# Shaping a minibinder against a phage gp6-like head-tail connector protein

The surface covered on this phage gp6-like head-tail connector protein was a largely nonpolar stretch of helices, bordered by loops and by a charged patch near the N-terminus. A 78-residue minibinder lay across it, mainly through its second and third helices.

Target sequence: MTVELADLKISLRVDIDTDNDILQSYIDSAVAFLKNAIGADDANNTFYSRSDVSPLFDTATLALAGAYYSNRSALTNISAVPVPLVSDNIIDQLRMIWEDWQLSLETTTGDNDGD

Starting binder: SNMTIKELIELLEEVLEKTDDPEAKINLQILIIGFKKIKKAIDEGGGFSESQLAFIQDLMEEVREWAEEVKEEVEAAQ

This is the structural model for those sequences.
Amino acid sequence: MTVELADLKISLRVDIDTDNDILQSYIDSAVAFLKNAIGADDANNTFYSRSDVSPLFDTATLALAGAYYSNRSALTNISAVPVPLVSDNIIDQLRMIWEDWQLSLETTTGDNDGD
Amino acid sequence: SNMTIKELIELLEEVLEKTDDPEAKINLQILIIGFKKIKKAIDEGGGFSESQLAFIQDLMEEVREWAEEVKEEVEAAQ
């Protein structure tokens, strides 16, 4: 399950295709930012494909991509509150889960990075 | 006292119908889509730990509080 362009377009109430490339770039930027803040996946997408990770990650992606779009218009403070509420809390939670996942890999492989 | 995800989504949809604020509409729709994805994953047995479910409940309460503030603003403008 990943954030689809259609989900973002529904949320932004955009019905035309003129901005599809830039909207996709917002999704890609949000995904890159979130993965940098949380942690890298393996070659098989094991972490971000987990059913207890992907819906939270997708929610944060939509919130962040929506905020990138909204920076092009004047908005009230109360209307903007959900973006930091959702994205920051989800980042913190997923980083904890990511660290637990990394620890489980060390137990499985016996790899102990002494650096 | 624990709100269900369905109850939160219903509140968000109620506020979405009532508000004329374009940014609130965007953010309400983002949250509705997000919590529908979360609910689907939980309903499908998504392996959520007890601590992860508690985190989701805490997040839901913060979102509910925000949605109620938006709703109060709409009602005060009537």

All structures and changes in binding were computed, not measured. Each step mutated the incumbent, the best binder up to that point.

## Step 1: Glu23→Phe and Gly34→Val

In the binder's second helix, Glu23 rested on target Ser79 and Ala80, while the Gly34 backbone hydrogen-bonded to target Thr59. If both mutations were made, the prediction ran, binding would be severely compromised. No reliable bound arrangement emerged. Valine may have crowded a close approach between helices, although phenylalanine could also have contributed.

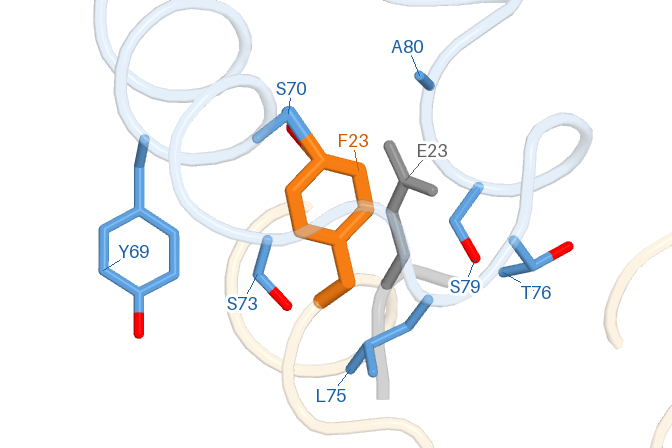
Glu23→Phe (old side chain gray, new orange) beside target Ser79 and Ala80 (blue). Each close-up shows one of several predicted models, with close polar atoms joined by dashes; only those that persist from model to model count as bonds in the text.

## Step 2: Glu23→Gln and Lys37→Arg

Binder Glu23 lay against the Ser79 loop, and Lys37 formed salt bridges with target Asp7 and Asp58. The pair was expected to leave binding about as it was. Gln23 hydrogen-bonded to target Ser70, and Arg37 kept both bridges while reaching the target's Thr2 backbone. Contacts lost by binder Ile33 and Gly46 may have offset these gains.

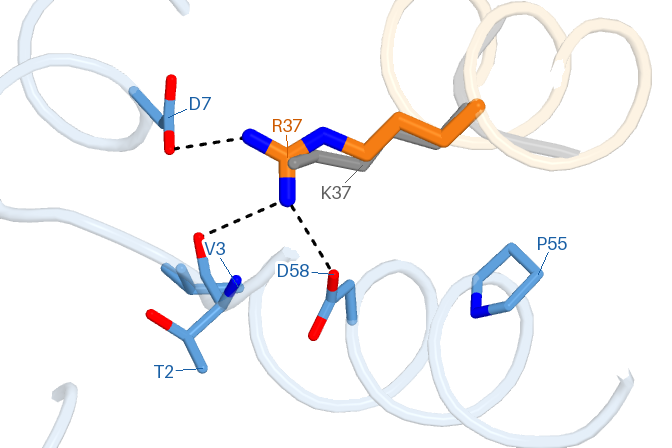
Lys37→Arg with target Thr2, Asp7 and Asp58.

## Step 3: Glu62→Gln

Glu62, in the binder's third helix, touched target Leu85 and hydrogen-bonded to Asn89. Introducing glutamine gave no real shift in predicted binding. Both contacts survived, suggesting that neither needed the charge.

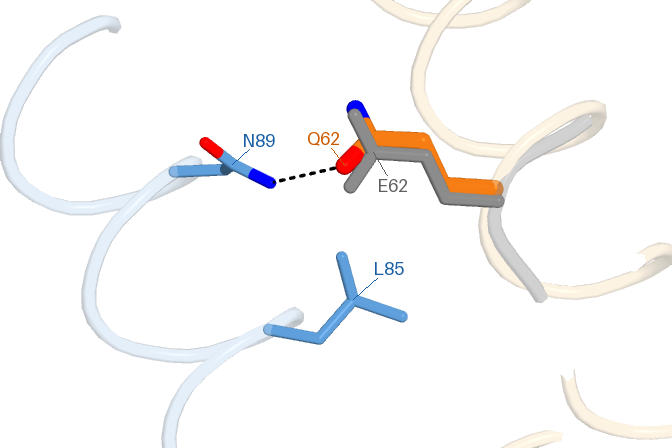
Glu62→Gln with target Leu85 and Asn89.

## Step 4: Ala41→Ser

Ala41, late in the binder's second helix, leaned on target Pro55. With serine in place, the binder was predicted to outperform the incumbent, and it took over that role. Ser41 retained the proline contact and hydrogen-bonded to the target's Ser51 backbone. The hydroxyl probably helped by supplying a polar bond with little added bulk.

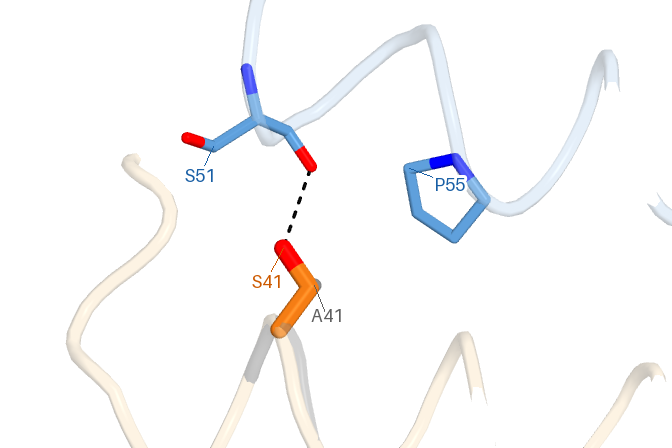
Ala41→Ser with target Ser51 and Pro55.

## Step 5: Glu23→Gln and Glu69→Gln

Binder Glu23 met target Ser79 and Ala80, whereas Glu69 only grazed Ile78. For this variant, the modelled interface bound much as before. Gln23 again found target Ser70, and Gln69 had no stable partner. Neither charge appeared essential.

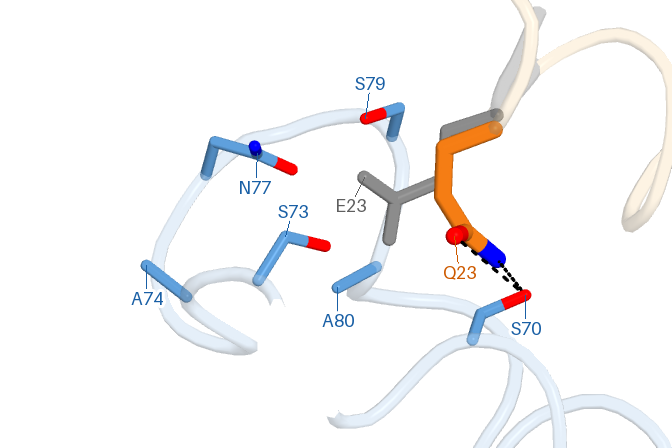
Glu23→Gln with target Ser70, Ser79 and Ala80.

## Step 6: Phe55→Tyr and Glu62→Lys

Binder Phe55 nestled among target Leu56, Asn89, Ile90 and Gln93, and Glu62 hydrogen-bonded to Asn89. Were both replaced, predicted binding would be compromised. Tyr55 touched only target Gln93 and Met96, while Lys62 lay on Leu85 without the hydrogen bond. Either the displaced ring or the missing bond could have been responsible.

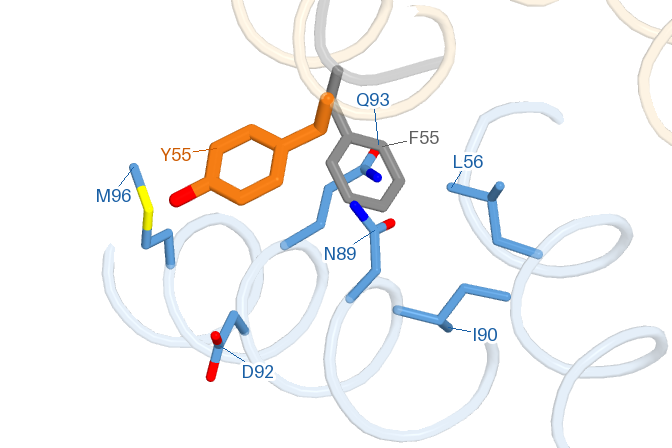
Phe55→Tyr with target Leu56, Ile90, Gln93 and Met96.

## Step 7: Phe48→Ile

Phe48, in the loop between the binder's contacting helices, covered target Ser51 and Asp52. The mutation was expected to weaken binding. Ile48 reached only Asp52, and binder Gly46 lost its backbone hydrogen bond to that residue. The flat ring had probably helped seat the loop.

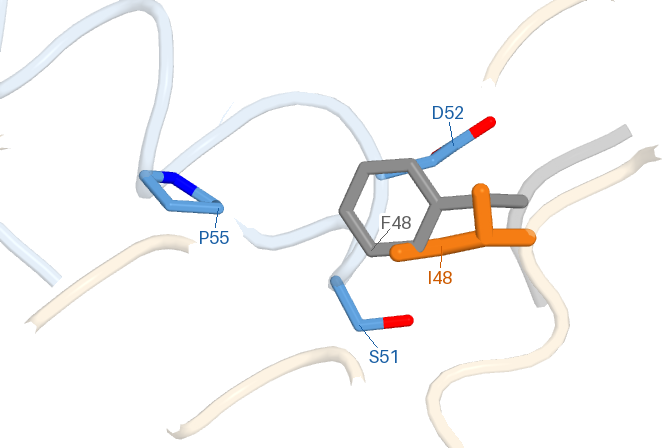
Phe48→Ile with target Ser51 and Asp52.

## Step 8: Ala24→Gly

Ala24, early in the binder's second helix, merely brushed target Ser79. Introducing glycine brought no appreciable shift in computed binding. Gly24 made no lasting contact, so the methyl group had apparently contributed little.

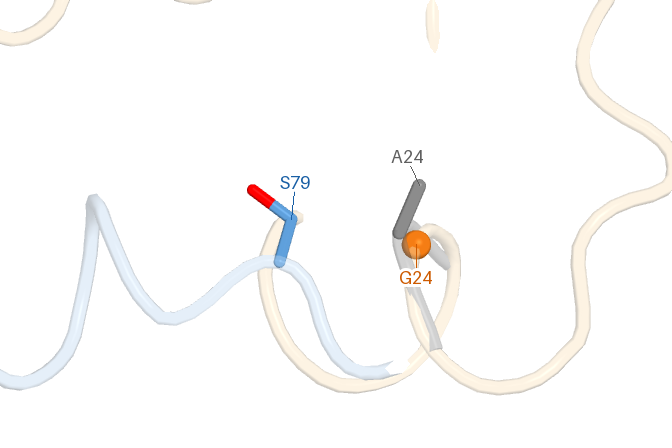
Ala24→Gly with target Ser79.

## Step 9: Asp21→Glu and Ala24→Leu

Asp21, in a binder loop, hydrogen-bonded to target Ser79, which Ala24 skimmed. With both mutations in place, the binder was predicted to underperform the incumbent. Neither new side chain held a target contact. Glutamate may have been too long for the hydrogen bond, though leucine's effect was not separated.

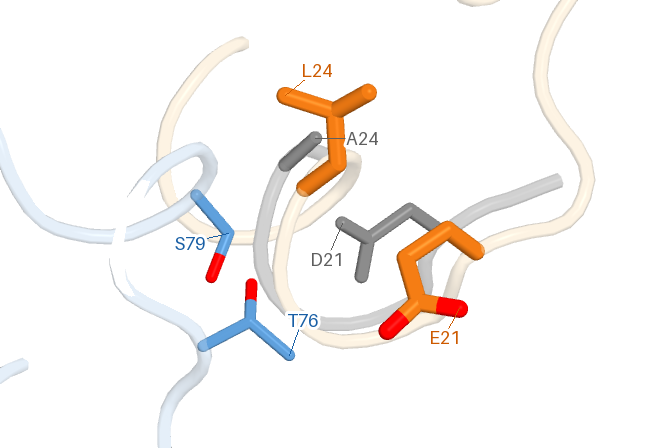
Asp21→Glu and Ala24→Leu with target Thr76 and Ser79.

## Step 10: Phe48→Leu

The binder's Phe48 ring still spanned target Ser51 and Asp52. For the leucine variant, the modelled interface bound far worse. Like isoleucine, leucine gave up target Ser51 and binder Gly46's bond to Asp52, reinforcing the case for a ring. The contacts did not explain why it fared worse than isoleucine.

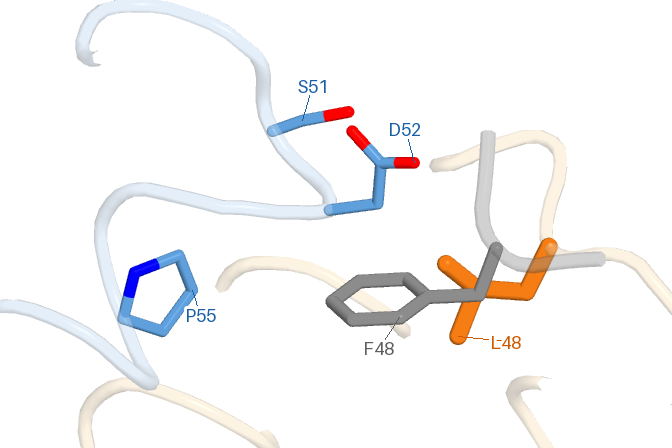
Phe48→Leu with target Ser51, Asp52 and Pro55.

## Step 11: Gly34→Ala

Binder Gly34 lay close enough to target Thr59 for a backbone hydrogen bond. If alanine were substituted, binding would probably be severely compromised. As in step 1, the model found no convincing complex. Even a methyl group seemed too much for this tight approach.

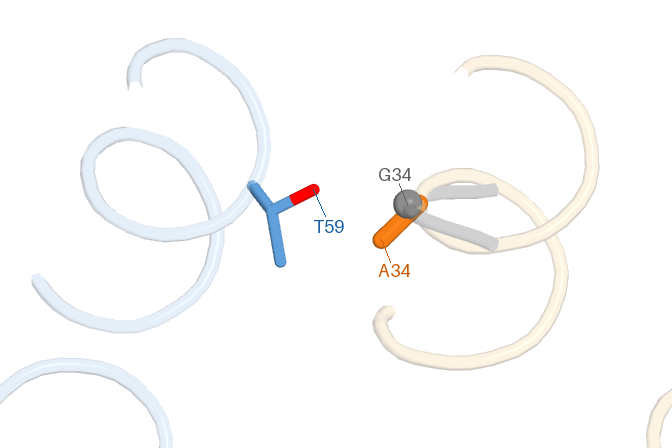
Gly34→Ala with target Thr59.

## Step 12: Asn27→His

Asn27, in the binder's second helix, hydrogen-bonded to the target's Ser79 backbone. Histidine was expected to improve binding, and was carried forward. His27 exchanged that bond for packing against target Val83, while binder Ile33 gained contact with Ile10. A ring plausibly suited this nonpolar part of the loop better than a small amide.

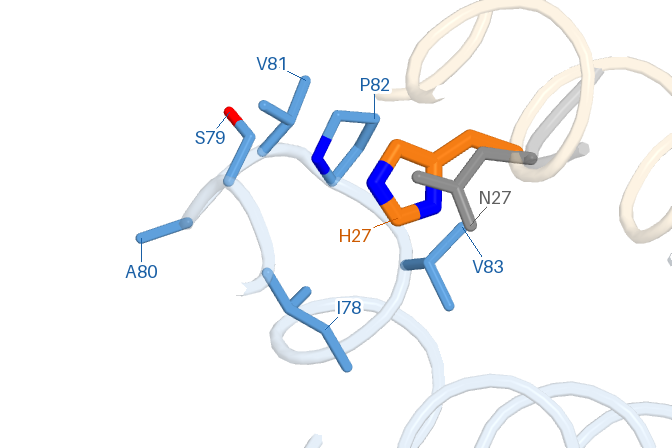
Asn27→His with target Ser79, Pro82 and Val83.

## Step 13: Ile56→Leu and Leu59→Val

In the binder's third helix, Ile56 scarcely met target Leu56, while Leu59 sat on target Val86 and Ile90. Introducing both mutations brought a decline in predicted binding. Binder position 56 stayed marginal, Val59 missed Ile90, and binder Gln52 lost a hydrogen bond to target Asp52. Valine was perhaps too short to span the hydrophobic patch.

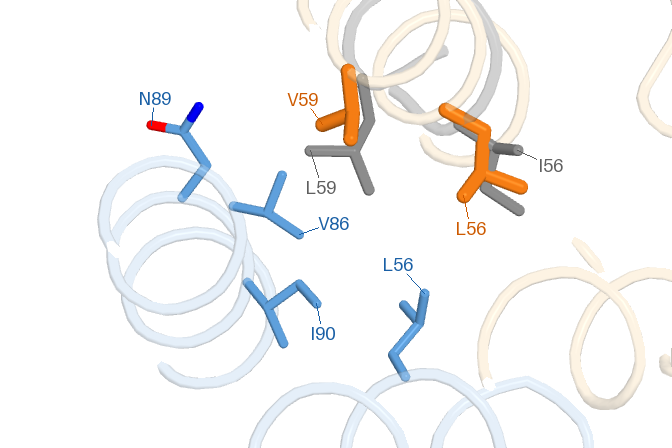
Leu59→Val and Ile56→Leu with target Leu56, Val86 and Ile90.

## Step 14: Leu31→Tyr and Lys37→Arg

Binder Leu31 touched target Val83 and Val86, and Lys37 bridged Asp7 and Asp58. With the pair in place, the binder was predicted to outperform the incumbent, and both mutations were kept. Tyr31 lay on target Pro84 and Val86, while Arg37 added Met1 and the Thr2 backbone to its salt bridges. Broader coverage probably helped. Arginine had brought no gain in step 2, but the accompanying mutations differed, so credit could not be assigned.

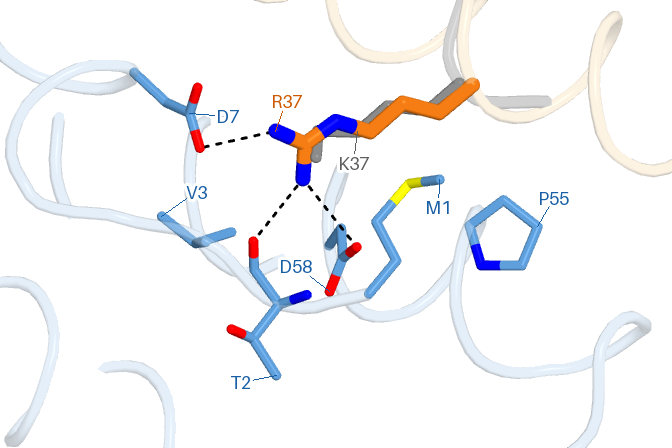
Lys37→Arg with target Met1, Thr2, Asp7 and Asp58.

## Step 15: Tyr31→Trp and Gln52→Tyr

Binder Tyr31 covered target Pro84 and Val86, while Gln52 hydrogen-bonded to the Asp52 backbone and touched Ile97. For this variant, the computed interface bound about equally well. Trp31 swapped target Pro84 for Thr59, and Tyr52 settled on Asp52 and Leu56 without the hydrogen bond. The larger rings seemed only to trade contacts.

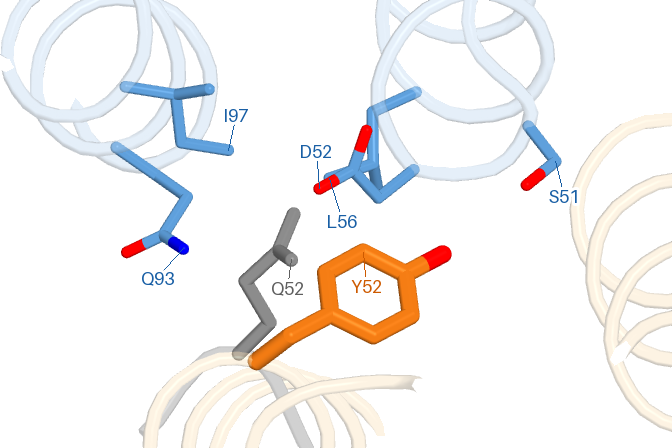
Gln52→Tyr with target Asp52, Leu56 and Ile97.

## Step 16: Glu23→Gln

Binder Glu23 now adjoined target Thr76, Ser79 and Val83. If glutamine alone were introduced, binding would probably be almost untouched. Gln23 kept target Ser79 and bonded to Ser70 but left the other two partners, apparently an even exchange.

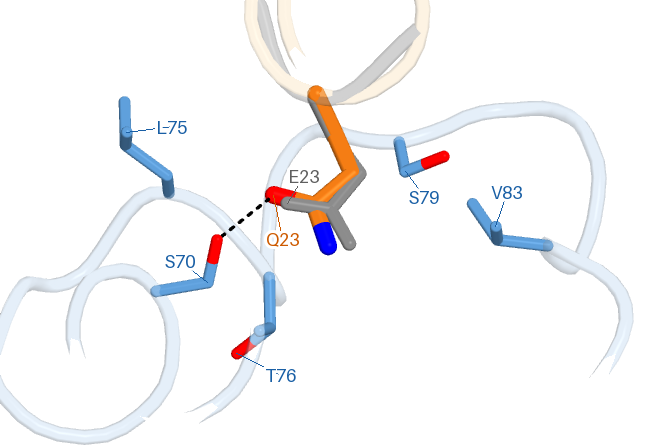
Glu23→Gln with target Ser70, Thr76, Ser79 and Val83.

## Step 17: Leu59→Lys and Glu69→Leu

Binder Leu59 rested on target Val86 and Ile90, and Glu69 on Val81. The mutations were expected to weaken binding greatly. Lys59 turned to hydrogen-bond with target Asn89, Leu69 had no steady partner, and binder Glu23 lost its loop contacts. Abandoning the hydrophobic patch was a likely cost, consistent with step 13, though neither step isolated it.

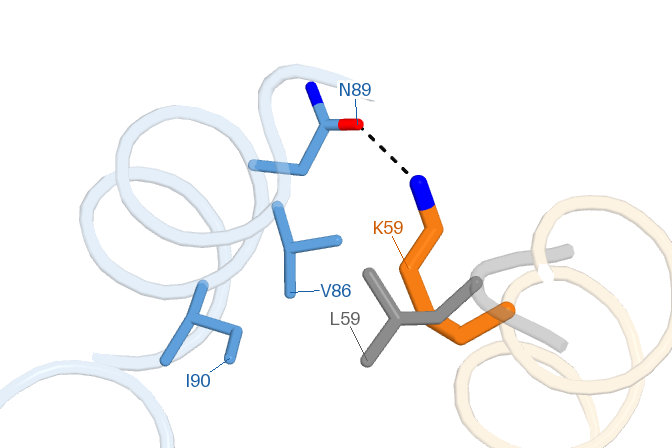
Leu59→Lys with target Val86, Asn89 and Ile90.

## Step 18: Gln29→Leu and Ile38→Trp

In the binder's second helix, Gln29 touched target Ile10 and Ser11, and Ile38 fitted against Pro55 and Leu56. Introducing both mutations produced a steep decline in predicted binding. Leu29 shifted to target Ser11 and Arg13, while Trp38 added packing on Thr59 and Ile90 and hydrogen bonds to Thr59 and the Pro55 backbone. These gains did not explain the result. The bulky indole may have disturbed the fit, since binder Ile30 and Phe48 lost contacts.

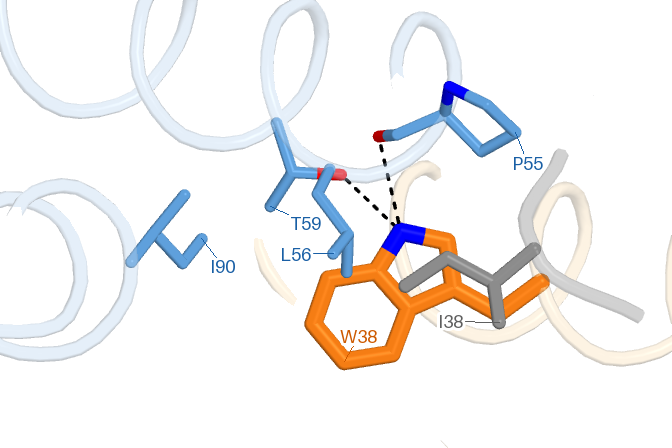
Ile38→Trp with target Pro55, Leu56, Thr59 and Ile90.

## Step 19: His27→Tyr and Gln52→Leu

Binder His27 lay on target Val83, while Gln52 engaged Asp52 and Ile97. With both mutations in place, the binder was predicted to outperform the incumbent, and it was retained. Tyr27 kept target Val83, added Ala63 and hydrogen-bonded to the Ala67 backbone. Leu52 surrendered a hydrogen bond but packed against target Asp52, Leu56, Gln93 and Ile97. Tyrosine's reach, leucine's hydrophobic fit, or both could have accounted for the gain.

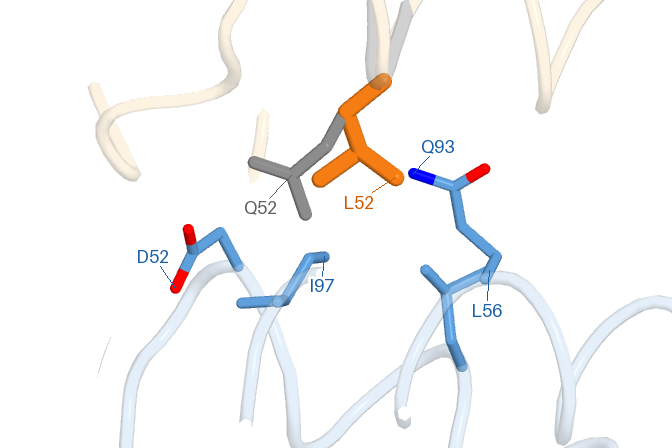
Gln52→Leu with target Asp52, Leu56, Gln93 and Ile97.

## The resulting design

The step 19 binder was the best overall, with a confidently modelled interface and predicted binding far better than the start. It carried Asn27→Tyr, Leu31→Tyr, Lys37→Arg, Ala41→Ser and Gln52→Leu.

Final binder: SNMTIKELIELLEEVLEKTDDPEAKIYLQIYIIGFKRIKKSIDEGGGFSESLLAFIQDLMEEVREWAEEVKEEVEAAQ

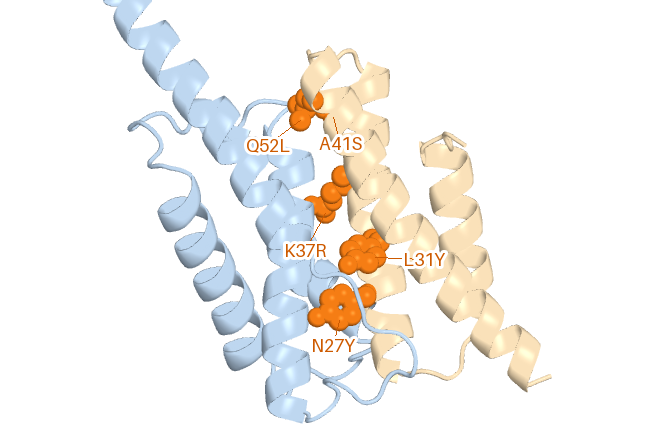
The final complex, with the target pale blue, the binder pale orange and side chains that differ from the start as orange spheres.

## What the target asked of a binder

The clearest predicted preferences, each tested alone, were for glycine at binder position 34 against target Thr59, phenylalanine at 48 over target Ser51 and Asp52, a small hydroxyl at 41, and a ring at 27 beside target Val83.

Paired mutations gave less certain guidance. They favored tyrosines at binder positions 27 and 31, and hydrophobic Ile38, Leu52, Phe55 and Leu59 along the target's surface from Leu56 to Val86, Ile90 and Ile97. Every incumbent also kept a positive charge at 37 facing target Asp7 and Asp58, with binder Asp21 and Glu62 offering hydrogen bonds to target Ser79 and Asn89. Binder positions 23, 62 and 69 tolerated glutamine.

The predictions argued against any side chain at binder position 34 and against aliphatic replacements at 48. More tentatively, they disfavored short or charged residues at 59 and great bulk at 38, even when it added contacts.